The site on this target, a pyrimidine/purine nucleoside phosphorylase from Massilia, poses a problem of mixed chemistry. Its strands and loops set aromatic rings and exposed backbone among small polar side chains and acidic groups. A helical minibinder of 74 residues has to cover this surface while finding partners for the polar atoms it takes away from water.

Target sequence: MGNSQFDHVSVTKKANIYFDGKCISHNLVFPDQTRKTLGVIMPGTLTFGTDTPEVMEIVQGKCRARIGPDGEWKTYEGGQQFRVPGQSSFEIEVSEPVHYVCHFSNQ

Starting binder: RRILELLRLIVNDKDLSPHRALYLIFKLIREHPAELGMSKAEAREFGREIREAYQQSEEAAKRLVREFIAEREQ

The predicted pose of the binder on its target:
């Protein structure tokens, strides 16, 4: 939000590379052992499955996303976020490269 | 046996979108682990494996599910 960086985090050096390079992210571990991923999604349409509930925070870029195959598409830009239920899926259509943080929940 | 047949139908259905196929696969595994010969913990781990495979490609995920089905049909 008002802070453009994370401080005092551990970053796994090996990136996660998904969908032939269209999505790249790094795992972050915070001092309180909270885990997040910090990533970029290039233009295109991707489908992600979820295990635990997630919040997709859009730091920059432009996309639309829907939860489940029958969900309503909603548009998101930098500063916005959306929640995804656990053990579900979402589709994201990126028109301008998306920089994101994925927040995981134990709920 | 019925749930296994549903998985086979989903993974081989050429008319399902990738998103719908993935959604239905997760739903069956989450809701019917015992009928698939899995504990709840095993089902969650299998779902994690499918999700990871899918992030590489739709074909990788479907191959993983087909292998699972073949193992149960022996």
């Amino acid at each position: 939000m008002g802070n453009s960086q994370f401080d005092h985090v551990s970053v796994t050096k090996k990136a996660n590379i998904y969908f032939d390079g269209k999505c790249i992210s790094h795992n972050l571990v915070f001092p309180d052992q909270t885990r997040k991923t910090l990533g970029v999604i290039m233009p295109g349409t991707l489908t992600f499955g979820t295990d635990t509930p997630e919040v997709m925070e859009i730091v920059q870029g432009k996309c639309r996303a829907r939860i489940g195959p029958d969900g309503e598409w909603k548009t998101y830009e930098g500063g916005q976020q959306f929640r995804v239920p656990g053990q579900s899926s979402f589709e994201i259509e990126v028109s301008e490269p998306v920089h994101y943080v994925c927040h995981f929940s134990n709920q | 046996r019925r749930i296994l047949e549903l998985l086979r139908l989903i993974v081989n259905d050429k008319d399902l979108s990738p998103h719908r196929a993935l959604y239905l696969i997760f739903k069956l595994i989450r809701e019917h682990p015992a009928e698939l010969g899995m504990s709840k913990a095993e089902a969650r781990e299998f779902g994690r494996e499918i999700r990871e495979a899918y992030q590489q490609s739709e074909e990788a995920a479907k191959r993983l599910v087909r292998e699972f089905i073949a193992e149960r049909e022996q």

The starting design uses two helices. On helix 2, binder His19, Arg20 and Tyr23 gather around target Pro69, while binder Phe26 and Arg30 reach target Gly49 and Gln87. Helix 3 brings arginines to target Asp51, and its far end meets target Tyr18 and Phe19.

All structures and outcomes here come from a model's prediction of the interface, and none is a laboratory measurement. Each round mutates the working design, the best so far, and is compared with it. Mutations are always in the binder, and target residues are marked as such.

## Round 1: position 48

Mutating Arg48 to Tyr is predicted to weaken binding. On helix 3, the arginine forms a salt bridge with target Asp51, whereas the tyrosine variant cannot be placed on the target with confidence. A neutral ring offers no countercharge to the aspartate, which probably explains the loss. Arg48 stays.

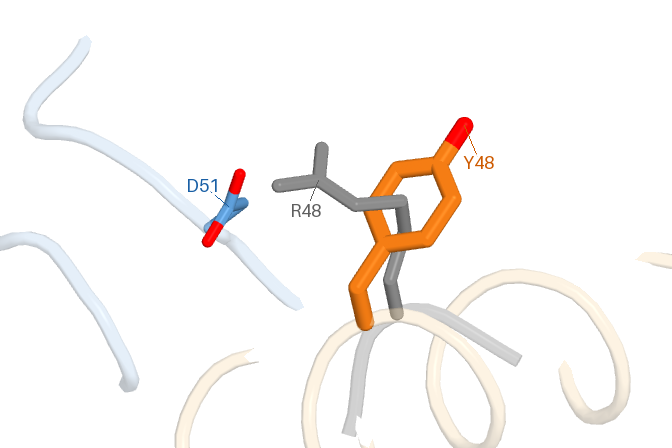
Arg48 to Tyr beside target Asp51, with the old side chain gray, the new one orange and target residues blue. Here and below, any dashes link polar atoms that lie close in one sampled model; the description keeps to bonds found in a majority of the models.

## Round 2: positions 30 and 55

With Arg30 to Lys and Gln55 to Lys, predicted affinity increases. Lys30 still rests against target Gln87 but lacks the arginine's hydrogen bond to its backbone. Lys55, like the glutamine, lies against target Tyr18 and makes a backbone-to-backbone hydrogen bond with target Phe19.

The gains appear elsewhere: binder Arg44 now hydrogen-bonds to the backbone of target Asp51, and binder Arg48 packs against that aspartate. Helix 3 may be seated better, though neither mutation can be credited alone. Both enter the working design.

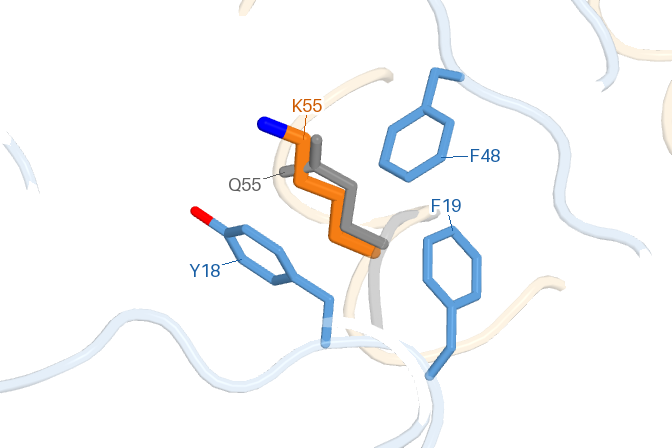
Gln55 to Lys with target Tyr18, Phe19 and Phe48.

## Round 3: positions 19 and 47

His19 to Val together with Gly47 to Ser has a strongly negative predicted effect. The histidine sits among target Thr47, Gly68, Pro69, Phe90 and Glu91, and hydrogen-bonds to target Ser89 and Glu91. Binder Gly47, on helix 3, has no lasting target contact. The variant yields no reliable pose, and the two mutations cannot be separated here. Neither is kept.

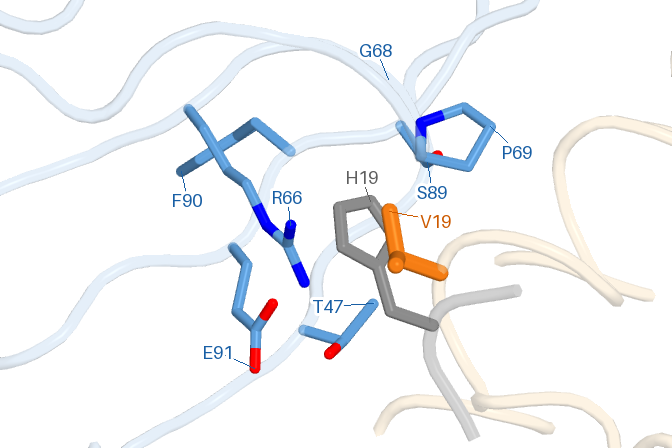
His19 to Val among target Thr47, Pro69, Ser89 and Glu91.

## Round 4: position 19

On its own, His19 to Val is predicted to weaken binding greatly. Again no trustworthy complex emerges, so the valine is enough to cause the loss in this sequence. Its side chain cannot form hydrogen bonds, and the present design may depend on those of the histidine to hold its position. His19 remains.

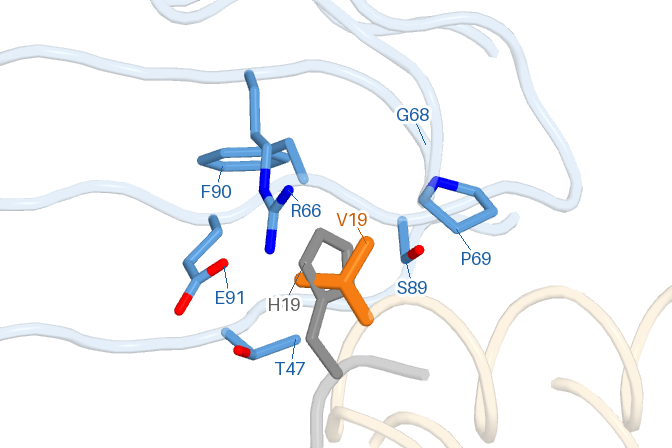
His19 to Val with target Gly68, Pro69, Ser89 and Glu91.

## Round 5: positions 19 and 32

When His19 to Val is paired with His32 to Tyr, predicted affinity decreases sharply. Binder His32 lies in a loop and makes no regular contact with the target. The binder's placement is as uncertain as with the valine alone, so the tyrosine does not compensate. Both mutations are dropped.

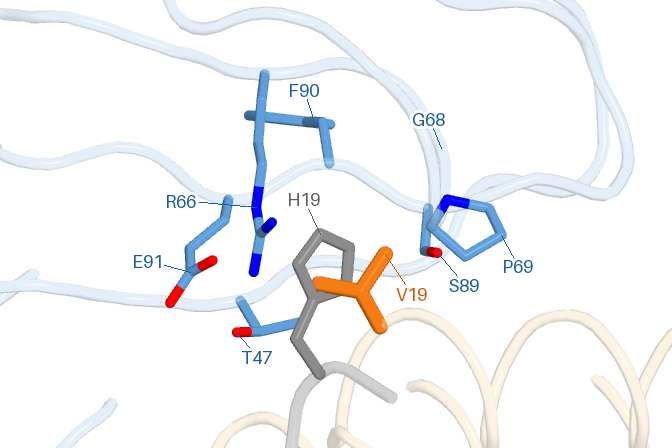
His19 to Val near target Thr47, Ser89, Phe90 and Glu91.

## Round 6: positions 19, 20, 23 and 26

This round combines His19 to Gln, Arg20 to Met, Tyr23 to Trp and Phe26 to Leu, and the predicted effect is strongly negative. Before the change, binder Arg20 leans on target Pro69 and forms a salt bridge with target Asp70, Tyr23 covers target Gly68 and Pro69, and Phe26 only grazes the surface. Afterwards no dependable pose is found. Losing a charge while reshaping so much of helix 2, including the His19 anchor, is probably too disruptive. The working design stands.

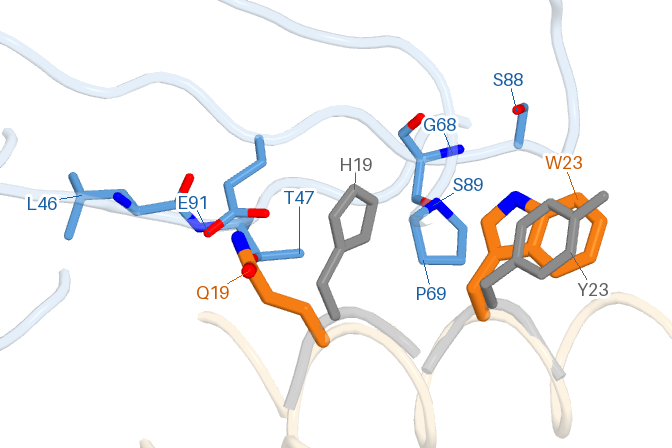
His19 to Gln and Tyr23 to Trp, laid onto the earlier design's pose, with target Thr47, Gly68, Pro69, Ser89 and Glu91.

## Round 7: position 23

Predicted affinity decreases steeply with Tyr23 to Thr. The tyrosine lies over target Gly68 and Pro69, and with threonine the binder has no well-defined position. Aromatic rings pack well against proline, and a short, branched side chain probably cannot cover the same loop. Tyr23 is retained.

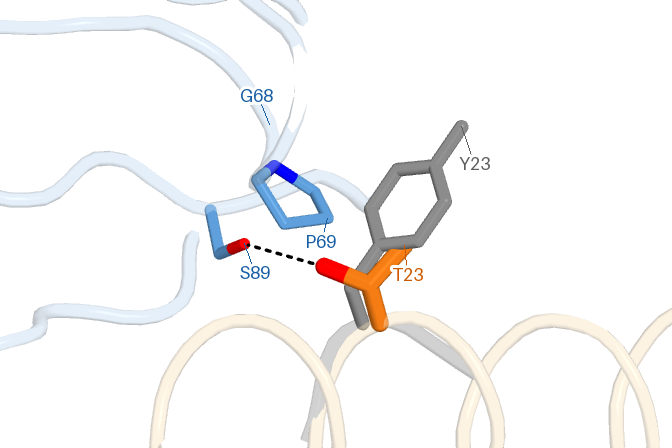
Tyr23 to Thr with target Gly68, Pro69 and Ser89.

## Round 8: positions 10, 50, 54 and 72

Together, Ile10 to Val, Ile50 to Val, Tyr54 to Asn and Arg72 to Ala are predicted to strengthen binding. Only binder position 54 is in steady contact with the target. The tyrosine packs against target Phe19 and Thr47, whereas the asparagine hydrogen-bonds to the backbone of target Thr47. A small amide suits exposed strand backbone and may let helix 3 settle differently, but the other mutations could contribute through the binder's fold. All four are carried forward.

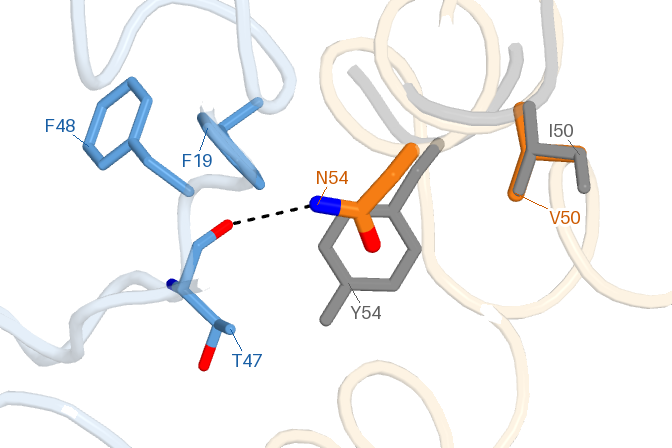
Tyr54 to Asn and Ile50 to Val with target Phe19, Thr47 and Phe48.

## Round 9: position 19

His19 to Val, made in the updated working design, is predicted to strengthen binding greatly. Valine keeps the histidine's packing against target Thr47, Gly68, Pro69, Phe90 and Glu91. It gives up the hydrogen bond to target Glu91, but packs against target Ser89 and makes a backbone hydrogen bond with it. More of helix 2 also engages: binder Pro18 meets target Thr47, binder Leu22 meets target Ser89, and binder Phe26 meets target Gln87.

The same mutation has the opposite predicted effect in round 4, and only the round 8 mutations distinguish the two backgrounds. Perhaps removing the bulky Tyr54, which also touches target Thr47, lets a compact valine draw helix 2 closer, although that link is untested. Val19 joins the working design.

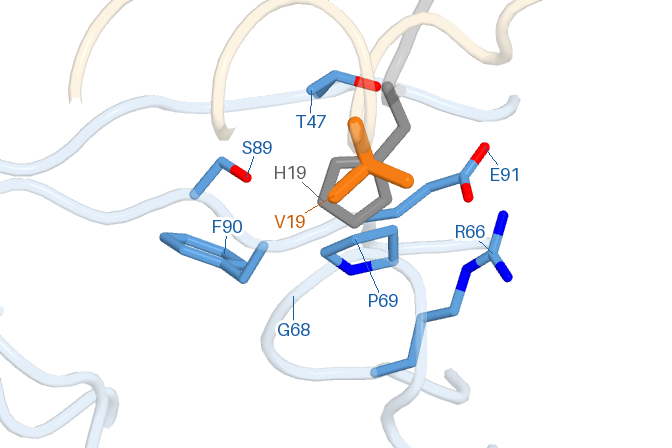
His19 to Val surrounded by target Thr47, Gly68, Pro69, Ser89, Phe90 and Glu91.

## Round 10: positions 18 and 48

Pro18 to Leu with Arg48 to Tyr brings a large decrease in predicted affinity. The proline touches target Thr47, the arginine packs and pairs with target Asp51, and the variant has no credible pose. The missing salt bridge echoes round 1, while the leucine's share is unknown. Both are discarded.

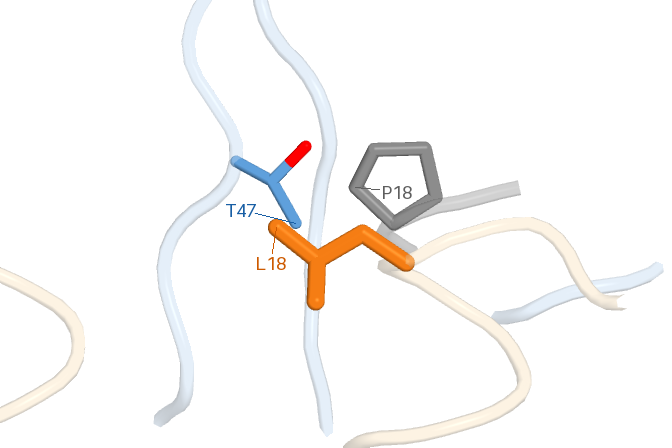
Pro18 to Leu beside target Thr47.

## Round 11: positions 23, 26, 30 and 44

The predicted effect of Tyr23 to Met, Phe26 to His, Lys30 to Ser and Arg44 to Asn is strongly negative. In the working design, Tyr23 rests on target Pro69, Phe26 spans target Gly49, Gln87 and Ser88, and Lys30 and Arg44 both touch target Gln87. Arg44 also forms a salt bridge with target Asp51. The variant cannot be positioned reliably, plausibly because it sacrifices both nonpolar cover and charge pairing. None of it is kept.

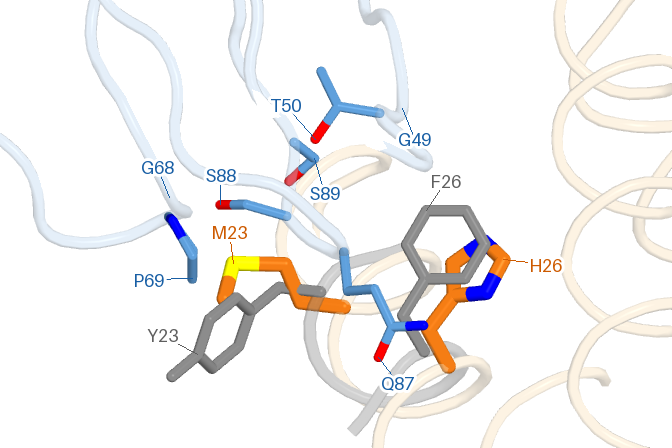
Tyr23 to Met and Phe26 to His with target Gly49, Pro69, Gln87 and Ser88.

## Round 12: position 53

Ala53 to Arg is predicted to weaken binding severely. Neither side chain touches the target consistently, so the contacts do not explain this. A long, charged residue might disturb how helix 3 packs within the binder. The alanine stays.

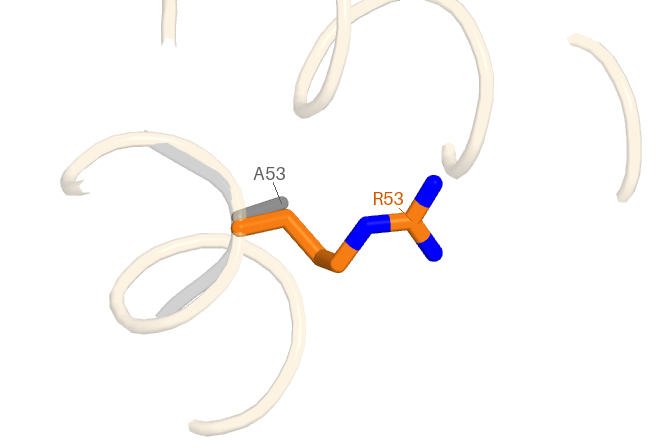
Ala53 to Arg, with no target residue close enough to draw.

## Round 13: positions 9, 29, 59 and 64

With Leu9 to Ala, Ile29 to Leu, Glu59 to Ala and Leu64 to Val, the predicted effect is positive. These positions, on helices 1, 2 and 4, have no lasting target contact before or after. The benefit is presumably indirect, perhaps a small adjustment of the helical bundle, and belongs to the set as a whole. All four pass into the working design.

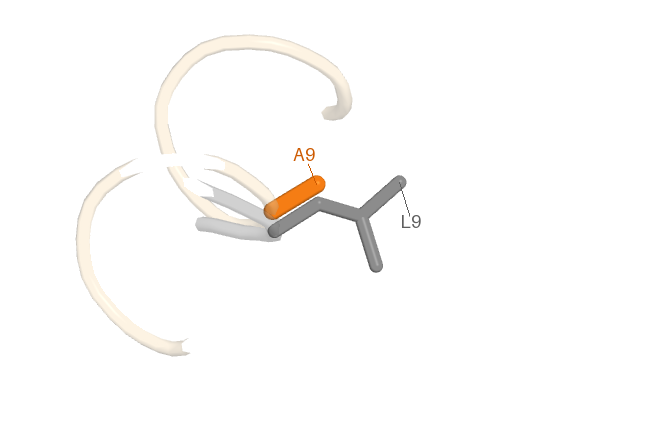
Leu9 to Ala, with no target residue near enough to show.

## Round 14: positions 5 and 47

Predicted affinity decreases with Glu5 to Arg and Gly47 to Ser. Neither position holds a target contact in either version, which leaves the cause unclear. Binder Gly47 lies amid the contacting arginines of helix 3, where even a small side chain might alter the fit. The pair is set aside.

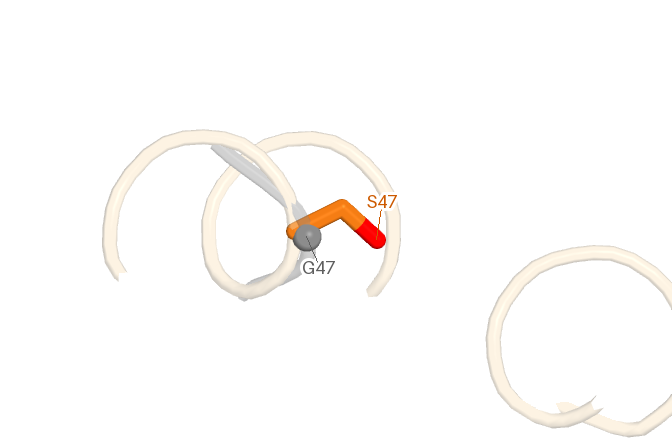
Gly47 to Ser, with no target residue within drawing range.

## Round 15: positions 22 and 44

Leu22 to Phe and Arg44 to Phe are together predicted to weaken binding substantially. The leucine fits against target Ser89, and the arginine engages both the carboxylate and the backbone of target Asp51. With the two rings, the binder's placement becomes uncertain. Phenylalanine can supply neither polar interaction at position 44 and may crowd position 22. The working design is unchanged.

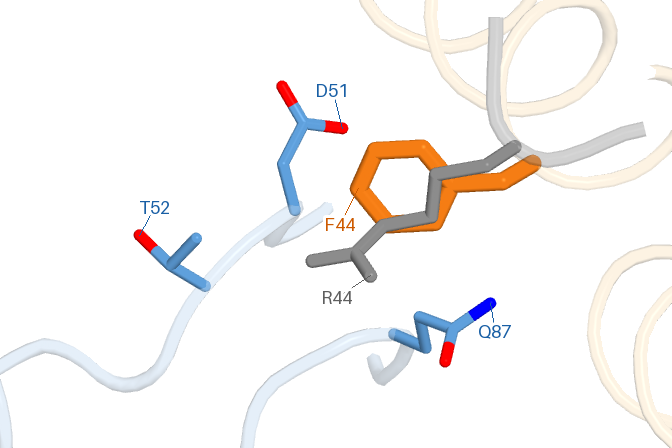
Arg44 to Phe with target Asp51, Thr52 and Gln87.

## Round 16: positions 22, 44, 48 and 56

For Leu22 to Tyr, Arg44 to Gln, Arg48 to Ile and Gln56 to Glu, predicted affinity decreases drastically. No convincing pose remains. Binder Gln56 only brushes target Ile17, Tyr18 and Phe19, so likelier causes are the removal of both salt bridges to target Asp51 and the larger ring where binder Leu22 meets target Ser89. These mutations go no further.

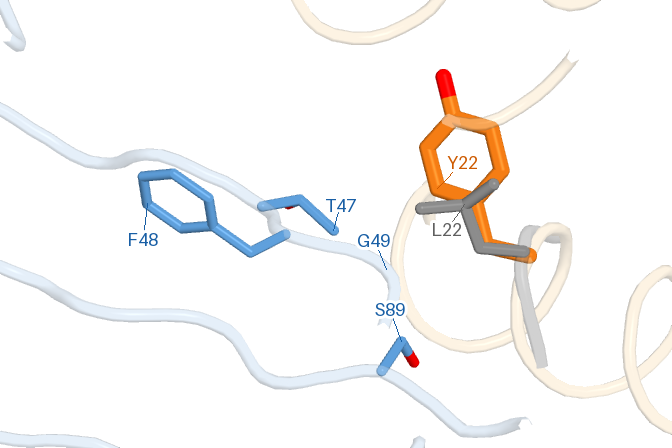
Leu22 to Tyr with target Thr47, Phe48, Gly49 and Ser89.

## Round 17: positions 17, 44, 55 and 56

Ser17 to Asp, Arg44 to Asp, Lys55 to Met and Gln56 to Phe have a strongly negative predicted effect. Some contacts are gained. Where the serine only skims target Arg66, binder Asp17 forms a salt bridge with it, though close to the like charge of target Glu91. Met55 keeps the lysine's contacts and adds target Phe48, while Phe56 packs against target Tyr18.

However, binder Asp44 hardly reaches target Asp51, and an acid now stands where the salt bridge was. Helix 2 also changes partners: Val19 trades target Phe90 for Arg66, Leu22 trades target Ser89 for Thr47 and Phe48, and Phe26 loses target Ser88. Repulsion and altered seating seem to outweigh the gains, and the variant is dropped.

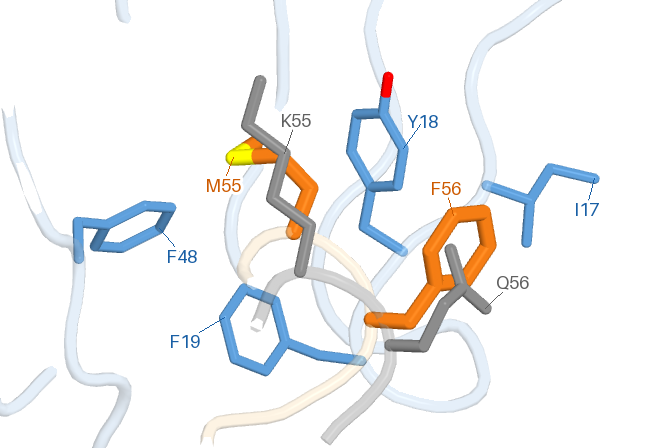
Lys55 to Met and Gln56 to Phe with target Ile17, Tyr18, Phe19 and Phe48.

## Round 18: positions 20, 23, 52 and 54

The combination of Arg20 to Lys, Tyr23 to Phe, Glu52 to Asn and Asn54 to Gln is predicted to weaken binding greatly. Conservative as these swaps look, they leave no reliable pose. Binder Glu52 scarcely meets target Tyr18, but Arg20 and Tyr23 hold the loop at target Pro69, and Asn54 bonds to the backbone of target Thr47. Exact length and hydrogen-bond geometry may matter at any of these. The working design stands.

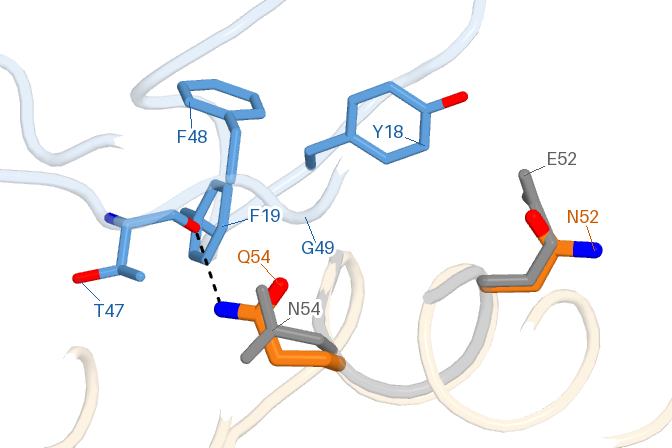
Asn54 to Gln and Glu52 to Asn with target Tyr18, Phe19, Thr47 and Phe48.

## Round 19: positions 5 and 12

Glu5 to Arg with Asn12 to Asp leaves predicted affinity essentially unchanged. Both lie on helix 1, without steady target contact before or after. This hints that Gly47 to Ser is the costly mutation in round 14, although Asp12 could be offsetting an effect of Arg5. Neither mutation is adopted.

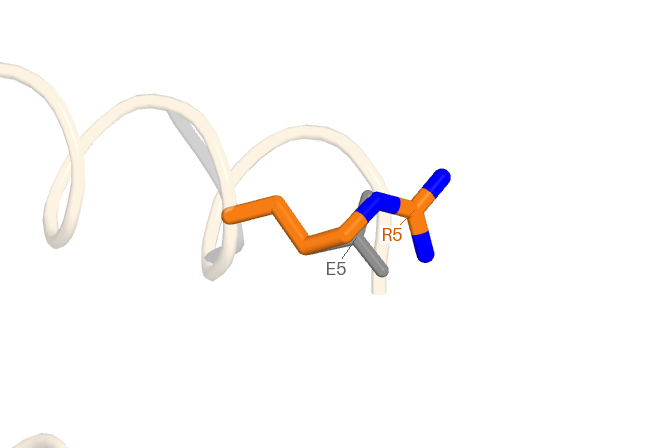
Glu5 to Arg, with no target residue close enough to appear.

## The final design

The best design overall comes from round 13 and includes the mutations of rounds 2, 8 and 9. Its modelled interface is confident, and its predicted affinity is far higher than that of the start.

Final binder: RRILELLRAVVNDKDLSPVRALYLIFKLLKEHPAELGMSKAEAREFGREVREANKQSEAAAKRVVREFIAEAEQ

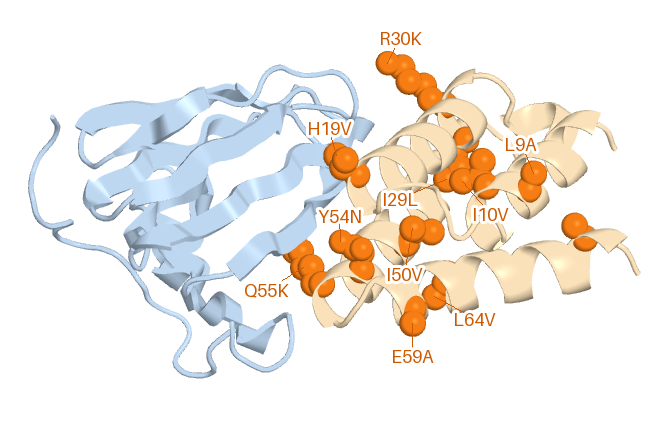
The whole final complex, with the target pale blue, the binder pale orange and side chains that differ from the start as orange spheres.

## What this target wants

On helix 2, the predictions favor a compact valine at position 19, nestled between target Thr47, Pro69 and Ser89, but only once the round 8 mutations are present. Before them, histidine does much better. Around it, the favored design has Tyr23 over target Pro69, Arg20 paired with target Asp70, and Pro18, Leu22 and Phe26 providing nonpolar cover, with Lys30 against target Gln87.

On helix 3, the predictions favor positive charge facing the target's acids: Arg44 and Arg48 at target Asp51, and Arg51, never mutated here, at target Glu54. Exposed target backbone finds partners in the short amide of binder Asn54, at target Thr47, and in the backbone of binder Lys55, at target Phe19.

The clearest changes to avoid, each predicted to weaken binding on its own, are tyrosine at binder position 48, threonine at 23 and arginine at 53. Neutral or acidic residues at 44 and aromatic rings at 22 also fare badly, though only tested alongside other mutations. Positions away from the interface can move the prediction either way, and a mutation disfavored in one background can be worth retesting once the rest of the binder has changed.